# Designing a minibinder against a Robinsoniella DNA ligase

This site on the ATP-dependent DNA ligase of Robinsoniella poses a problem of mixed chemistry. Leucine, isoleucine and valine lie among charged side chains on strands and loops, so a binder must cover nonpolar surface while accommodating nearby charges.

Target sequence: MANEEYIVTGYIYKVRNIYSLVLGRYRNGRLLYKGHITLGVSAGVIKTLVPTGRNPFSILPKGNENAIWVAHQVCTVEYIPNTKGAMRQPVFKGMRLDVYPEEVEE

Starting binder, 88 residues: SDEEEIEKFLEKFEELMEELEKKRSEFLKKGKFSPDELDKLFDLWEKLAEAMDDFLDAVQKNDSLEKIKKRFEEFESFAEEVIAEMSQ

Co-folded model of the target and the binder:
């Protein structure tokens, strides 16, 4: 199994107590969009996030129209490694208050 | 009522999500993965993720009960396939 850090940039309400987090990573000082994660995300985590109202991405794919942007924090995502290096089967594992967002690079 | 039926689908959805997480954890603890098993699992997981999004969108948009049920059954089918693959 593999654990990787990602920047939590926002969340999207789905239904009931189900939310997705919007993920990012830095590359040479630029914030890159890294998709969504839903599995493992709890309403309790969402309540700890601080809305900012600012979209941090210069290029934002479709599917983020209802995102609520938040002060950036770091989380751990667990995935099953593959030979292609893509993040597959990601599960949110928790917030990393000991890691600064600026430290999370591609 | 339709609202009661939709609530039942959401309860079953949450139960399947919990089982998926448990089986994934158990699978990862085995620590032995063939490339063919991983490729098959990745393909199924992508279909599961798409079916999950389709179901949640249908509920959020208040689609008909018939459509919500169809989307849930698609999600359930892929969830069961992923669980089976991780349980080998």
């Amino acid at each position: 199994m593999a654990n990787e850090e990602y920047i939590v940039t926002g969340y999207i309400y789905k239904v009931r107590n189900i939310y997705s987090l919007v993920l990012g990573r830095y590359r040479n000082g630029r914030l890159l969009y890294k998709g969504h994660i839903t599995l493992g995300v709890s309403a309790g985590v969402i309540k700890t996030l601080v809305p900012t109202g600012r979209n941090p991405f210069s290029i934002l794919p479709k599917g983020n129209e209802n995102a609520i942007w938040v002060a950036h924090q770091v989380c751990t995502v667990e995935y099953i490694p593959n030979t292609k290096g893509a993040m597959r089967q990601p599960v949110f594992k928790g917030m990393r208050l000991d890691v600064y967002p600026e430290e999370v690079e591609e | 009522s339709d609202e009661e039926e939709i609530e039942k689908f959401l309860e079953k959805f949450e139960e399947l999500m919990e089982e998926l997480e448990k089986k994934r954890s158990e699978f990862l603890k085995k620590g032995k993965f063939s490339p063919d098993e991983l490729d098959k699992l990745f393909d199924l997981w992508e279909k599961l993720a798409e079916a999950m999004d389709d179901f949640l969108d249908a509920v959020q948009k208040n689609d008909s009960l018939e459509k919500i049920k169809k989307r849930f059954e698609e999600f359930e089918s892929f969830a069961e396939e992923v669980i089976a693959e991780m349980s080998q």

All structures and substitution effects were computed by a predictive model, not measured. The starting binder met the target through helices 1 and 2, and each round altered the best sequence so far, called the working design.

## Round 1: L38N and Q60L

L38N with Q60L left predicted binding about level and was not kept. In helix 2, L38 had only grazed target I80 and P81, and Q60 target Y13, K14 and V15, so there was perhaps little to lose. The variant could not be placed confidently.

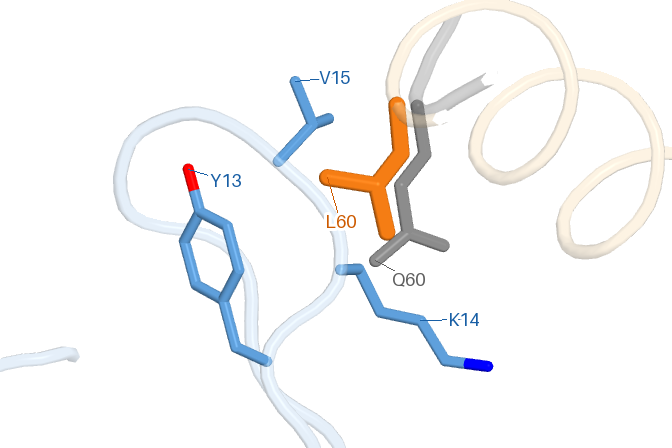
Q60L near target Y13, K14 and V15, with the old side chain gray, the new one orange and target residues blue. Dashes in these pictures mark polar contacts in a single prediction; the description keeps to bonds found in a majority of the models.

## Round 2: L10V and E46D

The calculation was largely indifferent to L10V with E46D, and neither was retained. In helix 1, valine preserved leucine's packing against target R16 and added V15. In helix 2, the shorter acid still formed a salt bridge with target R88.

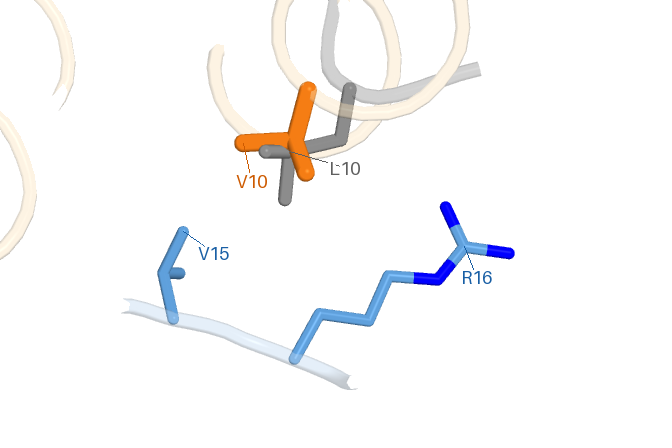
L10V beside target V15 and R16.

## Round 3: F13K and E14Y

F13K with E14Y was predicted to impair binding. On helix 1, F13 had rested against target I18, while E14 paired with target R16. Losing either the nonpolar contact or the salt bridge could explain this, though no reliable structure emerged.

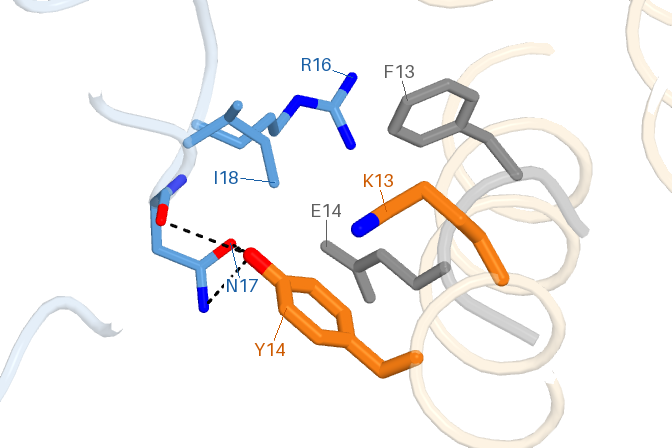
E14Y and F13K with target R16, N17 and I18.

## Round 4: K8E and R24Y

Computed binding hardly moved with K8E and R24Y, which were dropped. Binder K8 had no consistent partner, but R24 had made a salt bridge with target E78, touched V91 and hydrogen-bonded to the E78 and Q89 backbones. Tyrosine's placement was uncertain, and the contacts do not explain the tolerance.

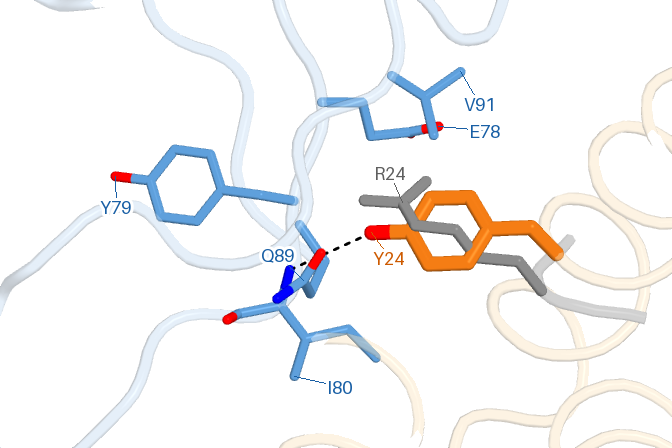
R24Y among target E78, Y79, I80, Q89 and V91.

## Round 5: L38W and M52S

The calculation disfavored L38W with M52S. Both helix 2 residues had made only glancing contact, L38 with target I80 and P81, and M52 with target T38. Added bulk or lost nonpolar packing may have mattered, but there was no dependable structure to check.

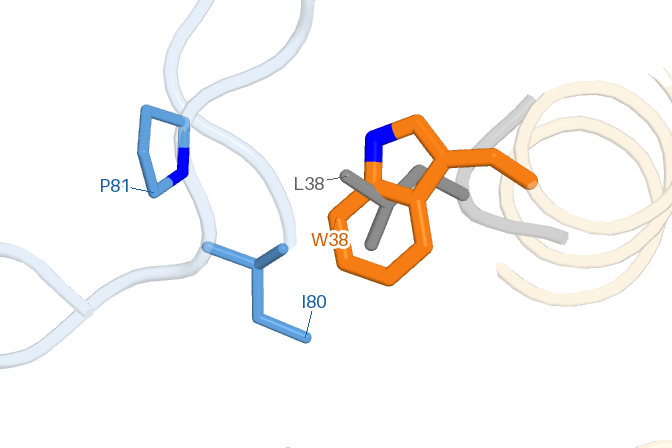
L38W near target I80 and P81.

## Round 6: L10H and F42Y

L10H with F42Y was inferior by the score. Binder L10 had lain against target R16, and F42 against target N82 and R88. Both substitutions added polar groups to packing positions, a possible cost, although their new contacts remained unresolved.

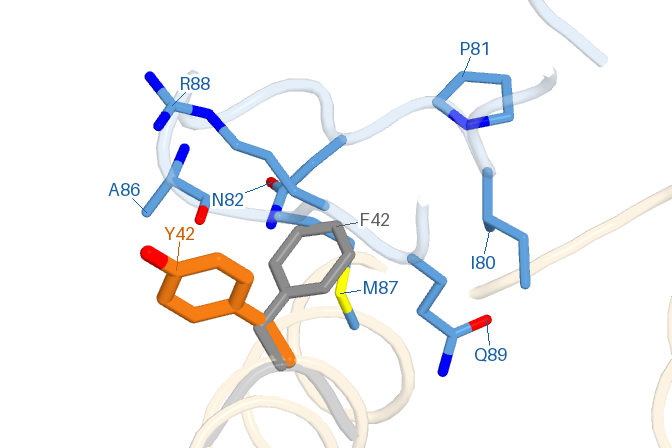
F42Y with nearby target residues, including N82 and R88.

## Round 7: F27L and M52L

Computed binding went down with F27L and M52L. F27 in helix 1 had covered target I80, and binder M52 had brushed target T38. Leucine may have lacked the reach at either position, but the model gave no trustworthy arrangement.

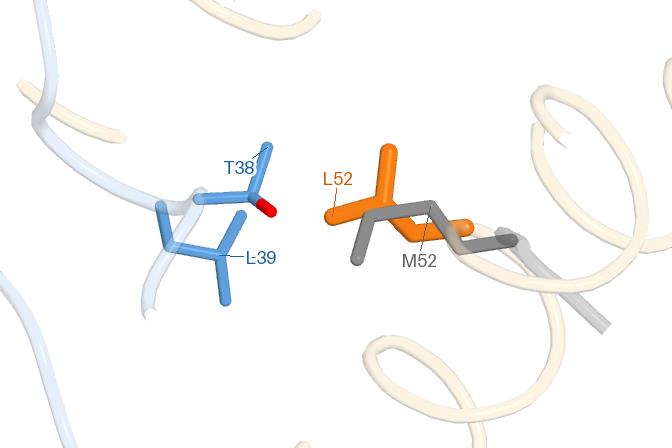
M52L beside target T38 and L39.

## Round 8: L10I and R24H

L10I with R24H was predicted to improve binding greatly, and both entered the working design. Isoleucine kept the contact with target R16. Histidine gave up arginine's salt bridge and backbone hydrogen bond to target E78, but still packed against E78 and V91, held the Q89 backbone bond, and added Y79 and I80.

Elsewhere, binder M17 gained target T38 and binder L41 gained target I80, while binder L28 lost target M1. A compact ring may suit this strand surface better than a long cation, although histidine's contribution was not separated from isoleucine's.

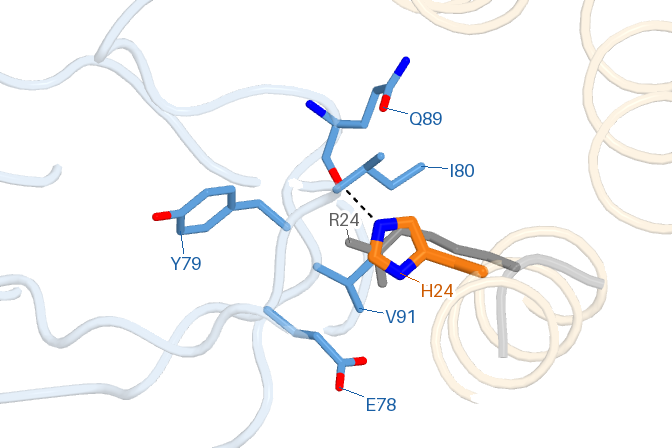
R24H among target E78, Y79, I80, Q89 and V91.

## Round 9: M17F and L41E

M17F with L41E was strongly disfavored by the calculation. Binder M17 had fitted against target T38 and L39, and binder L41 against target I80. The new complex was uncertain, but a rigid ring might crowd the first spot, and a carboxylate is a poor partner for isoleucine.

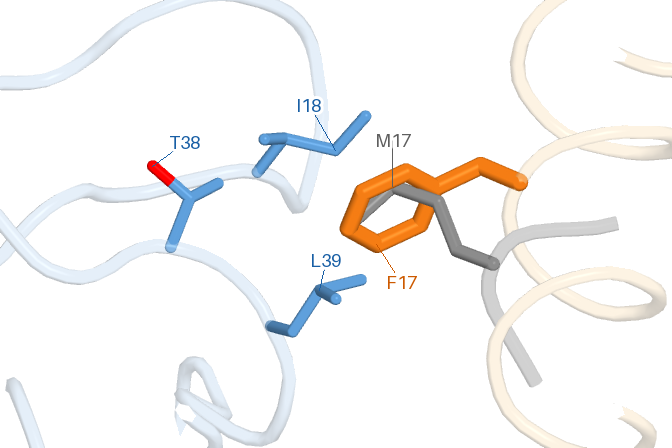
M17F near target I18, T38 and L39.

## Round 10: I10D and L56Y

With I10D and L56Y, computed binding fell sharply. Binder I10 had leaned on target R16, and L56 in helix 2 on target K14 and I18. Burying either new polar group could be costly, though no convincing placement was available to test that.

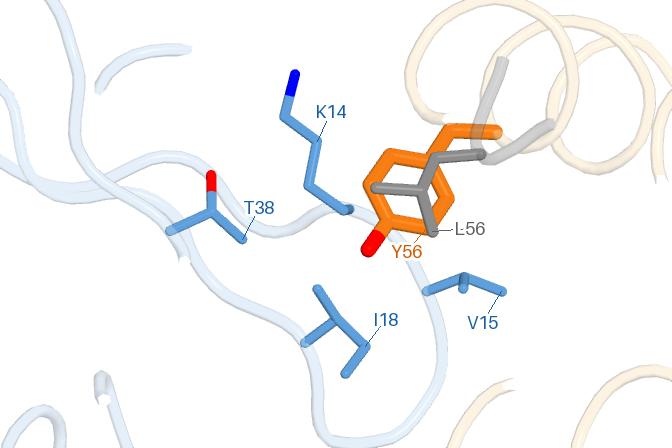
L56Y with target K14, V15, I18 and T38.

## Round 11: F13S and L56A

F13S with L56A proved far inferior by the score. Both original residues had packed against target I18. Serine only skimmed it, and alanine retained just target K14. Binder M17 shifted from target T38 and L39 onto I18, suggesting that the smaller side chains left a gap in the nonpolar cover.

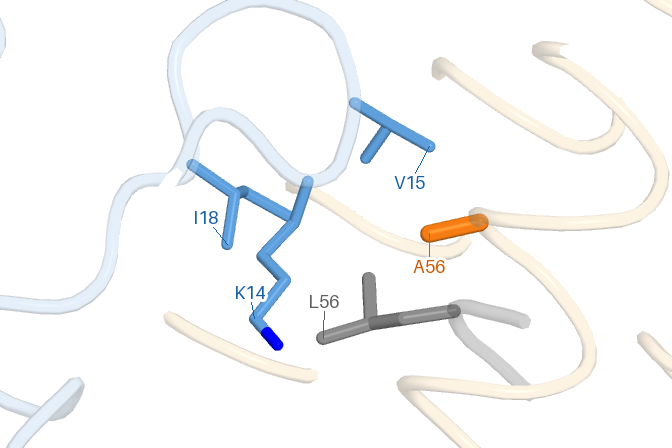
L56A beside target K14, V15 and I18.

## Round 12: F13W and H24S

F13W and H24S together were predicted to impair binding severely. Binder F13 had met target I18, while H24 spanned target E78, Y79, I80 and V91. Serine probably could not cover that patch, and tryptophan may have been too large, but the resulting geometry was unreliable.

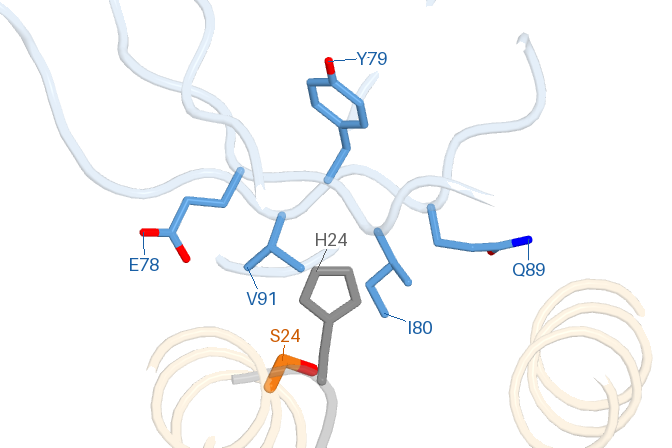
H24S among target E78, Y79, I80, Q89 and V91.

## Round 13: E14F and F42Y

E14F with F42Y scored about even with the working design and was set aside. Binder position 14 traded its salt bridge with target R16 for packing against I18, and position 42 moved from target N82 to R88. Tolerance of F42Y here suggests that L10H was the liability in round 6, although the backgrounds differed.

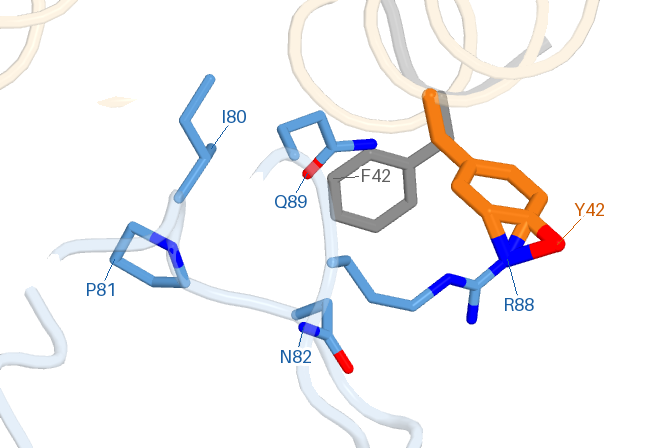
F42Y near target I80, P81, N82, R88 and Q89.

## Round 14: S25L and Q60L

The calculation heavily disfavored S25L with Q60L. Binder S25 had scarcely reached target E78, but Q60 by now hydrogen-bonded to the backbone of target Y13 and K14, which a leucine side chain cannot do. That may explain the contrast with round 1, although S25L could also be responsible and the variant's structure was doubtful.

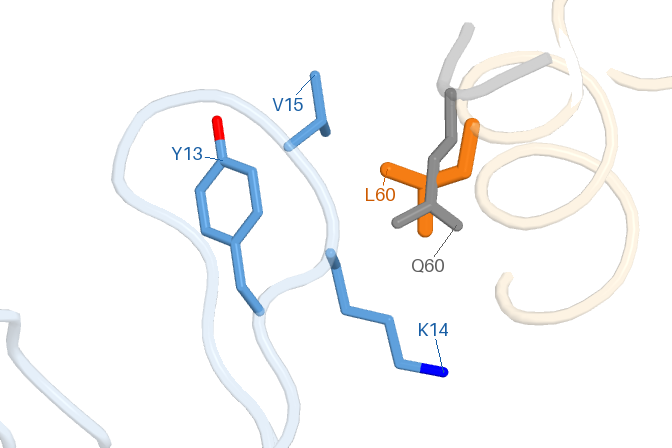
Q60L beside target Y13, K14 and V15.

## Round 15: L28V and L56F

Computed binding went up with L28V and L56F, and both were carried forward. In helix 1, valine kept target E78 and I80 but released Y79. Phenylalanine kept target K14 and I18 and extended to V15 and T38. Binder M17 exchanged target T38 for I18, and binder H24 gained a hydrogen bond to target E78. Broader coverage by the ring is a plausible cause, though it was not tested alone.

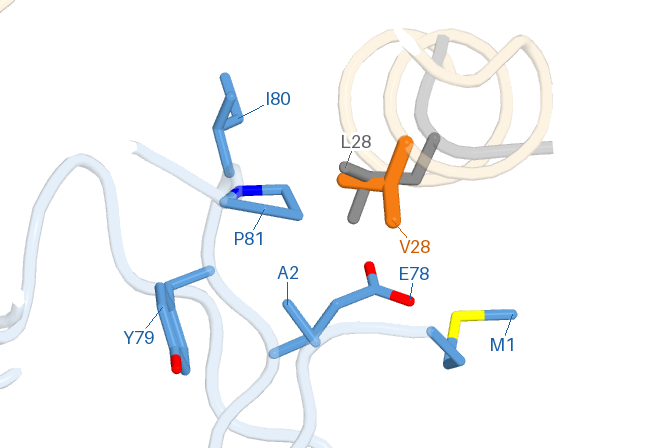
L28V with nearby target residues, including E78, Y79 and I80.

## Round 16: E7D and E21V

E7D with E21V was favored by the calculation, and both helix 1 substitutions joined the working design. Aspartate maintained the salt bridge to target R16 and also packed against it. Valine lost glutamate's packing and backbone hydrogen bond with target G40, kept L39 and gained V91. A branched hydrocarbon may suit those nonpolar neighbors, but either substitution could account for the gain.

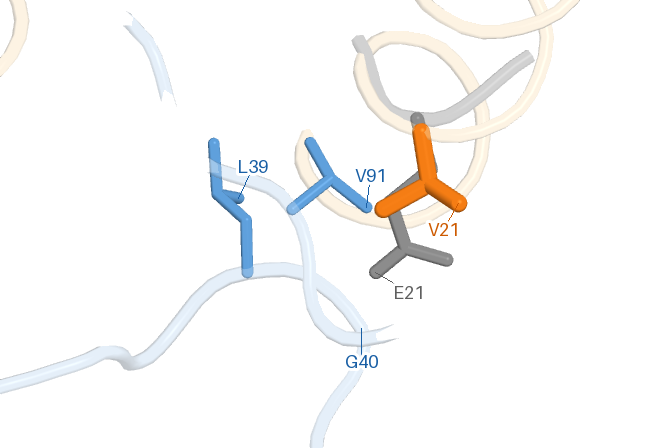
E21V near target L39, G40 and V91.

## Round 17: H24F and D39R

H24F with D39R made little difference to predicted binding and was not adopted. Phenylalanine covered target E78, Y79, I80 and V91 without histidine's hydrogen bonds, while binder F27 and V28 lost target I80. Binder position 39 had no steady partner in either form. Ring packing may therefore matter more than hydrogen bonding at position 24.

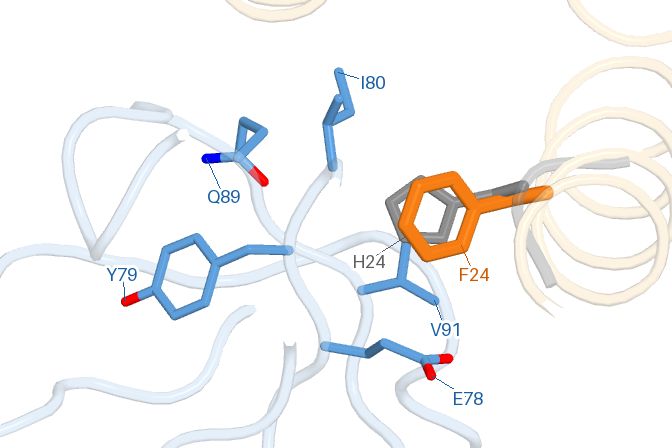
H24F among target E78, Y79, I80, Q89 and V91.

## Round 18: F13Y and L38F

F13Y with L38F was inferior to the working design by the score. Tyrosine still met target I18, and the new phenylalanine turned a faint contact with target I80 into packing. However, binder E14 and M17 lost target I18, and binder V21 lost target L39. Those losses may have outweighed the gains, which included a salt bridge from binder E3 to target R16.

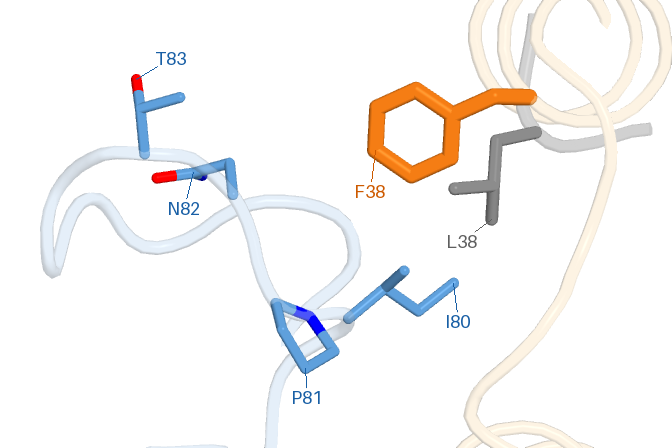
L38F beside target I80, P81, N82 and T83.

## The final design

The best design came from round 16 and carried E7D, L10I, E21V, R24H, L28V and L56F. Its interface was confidently modelled, and its predicted binding was far better than that of the start.

Final sequence: SDEEEIDKFIEKFEELMEELVKKHSEFVKKGKFSPDELDKLFDLWEKLAEAMDDFFDAVQKNDSLEKIKKRFEEFESFAEEVIAEMSQ

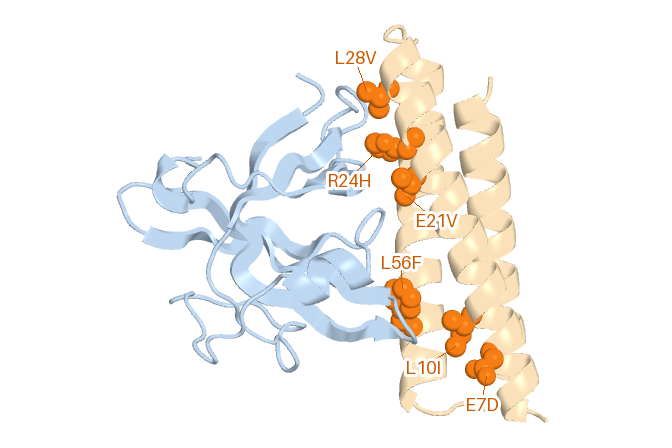
The final complex, with the target pale blue, the binder pale orange and the substituted side chains as orange spheres.

## What this target wants

The predictions favored nonpolar coverage of neighboring patches. Around target V15, I18, T38 and L39, the binder used phenylalanines at 13 and 56 and methionines at 17 and 52, with V21 linking target L39 to V91. Against target E78, Y79, I80 and V91, the preferred designs had histidine or phenylalanine at binder position 24, although tyrosine brought no evident gain. Binder F27, V28 and L41 covered target I80.

At the edges, the favored design placed an acid at 7 and a branched aliphatic residue at 10 against target R16, with glutamine at 60 bonding to the target K14 backbone.

Since substitutions came in pairs, the cautions are inferences. The predictions argued against histidine or aspartate at binder position 10, replacing F13 or M52, shrinking 24 or 56 to very small residues, aromatic bulk at 17 or 38, and an acid at 41.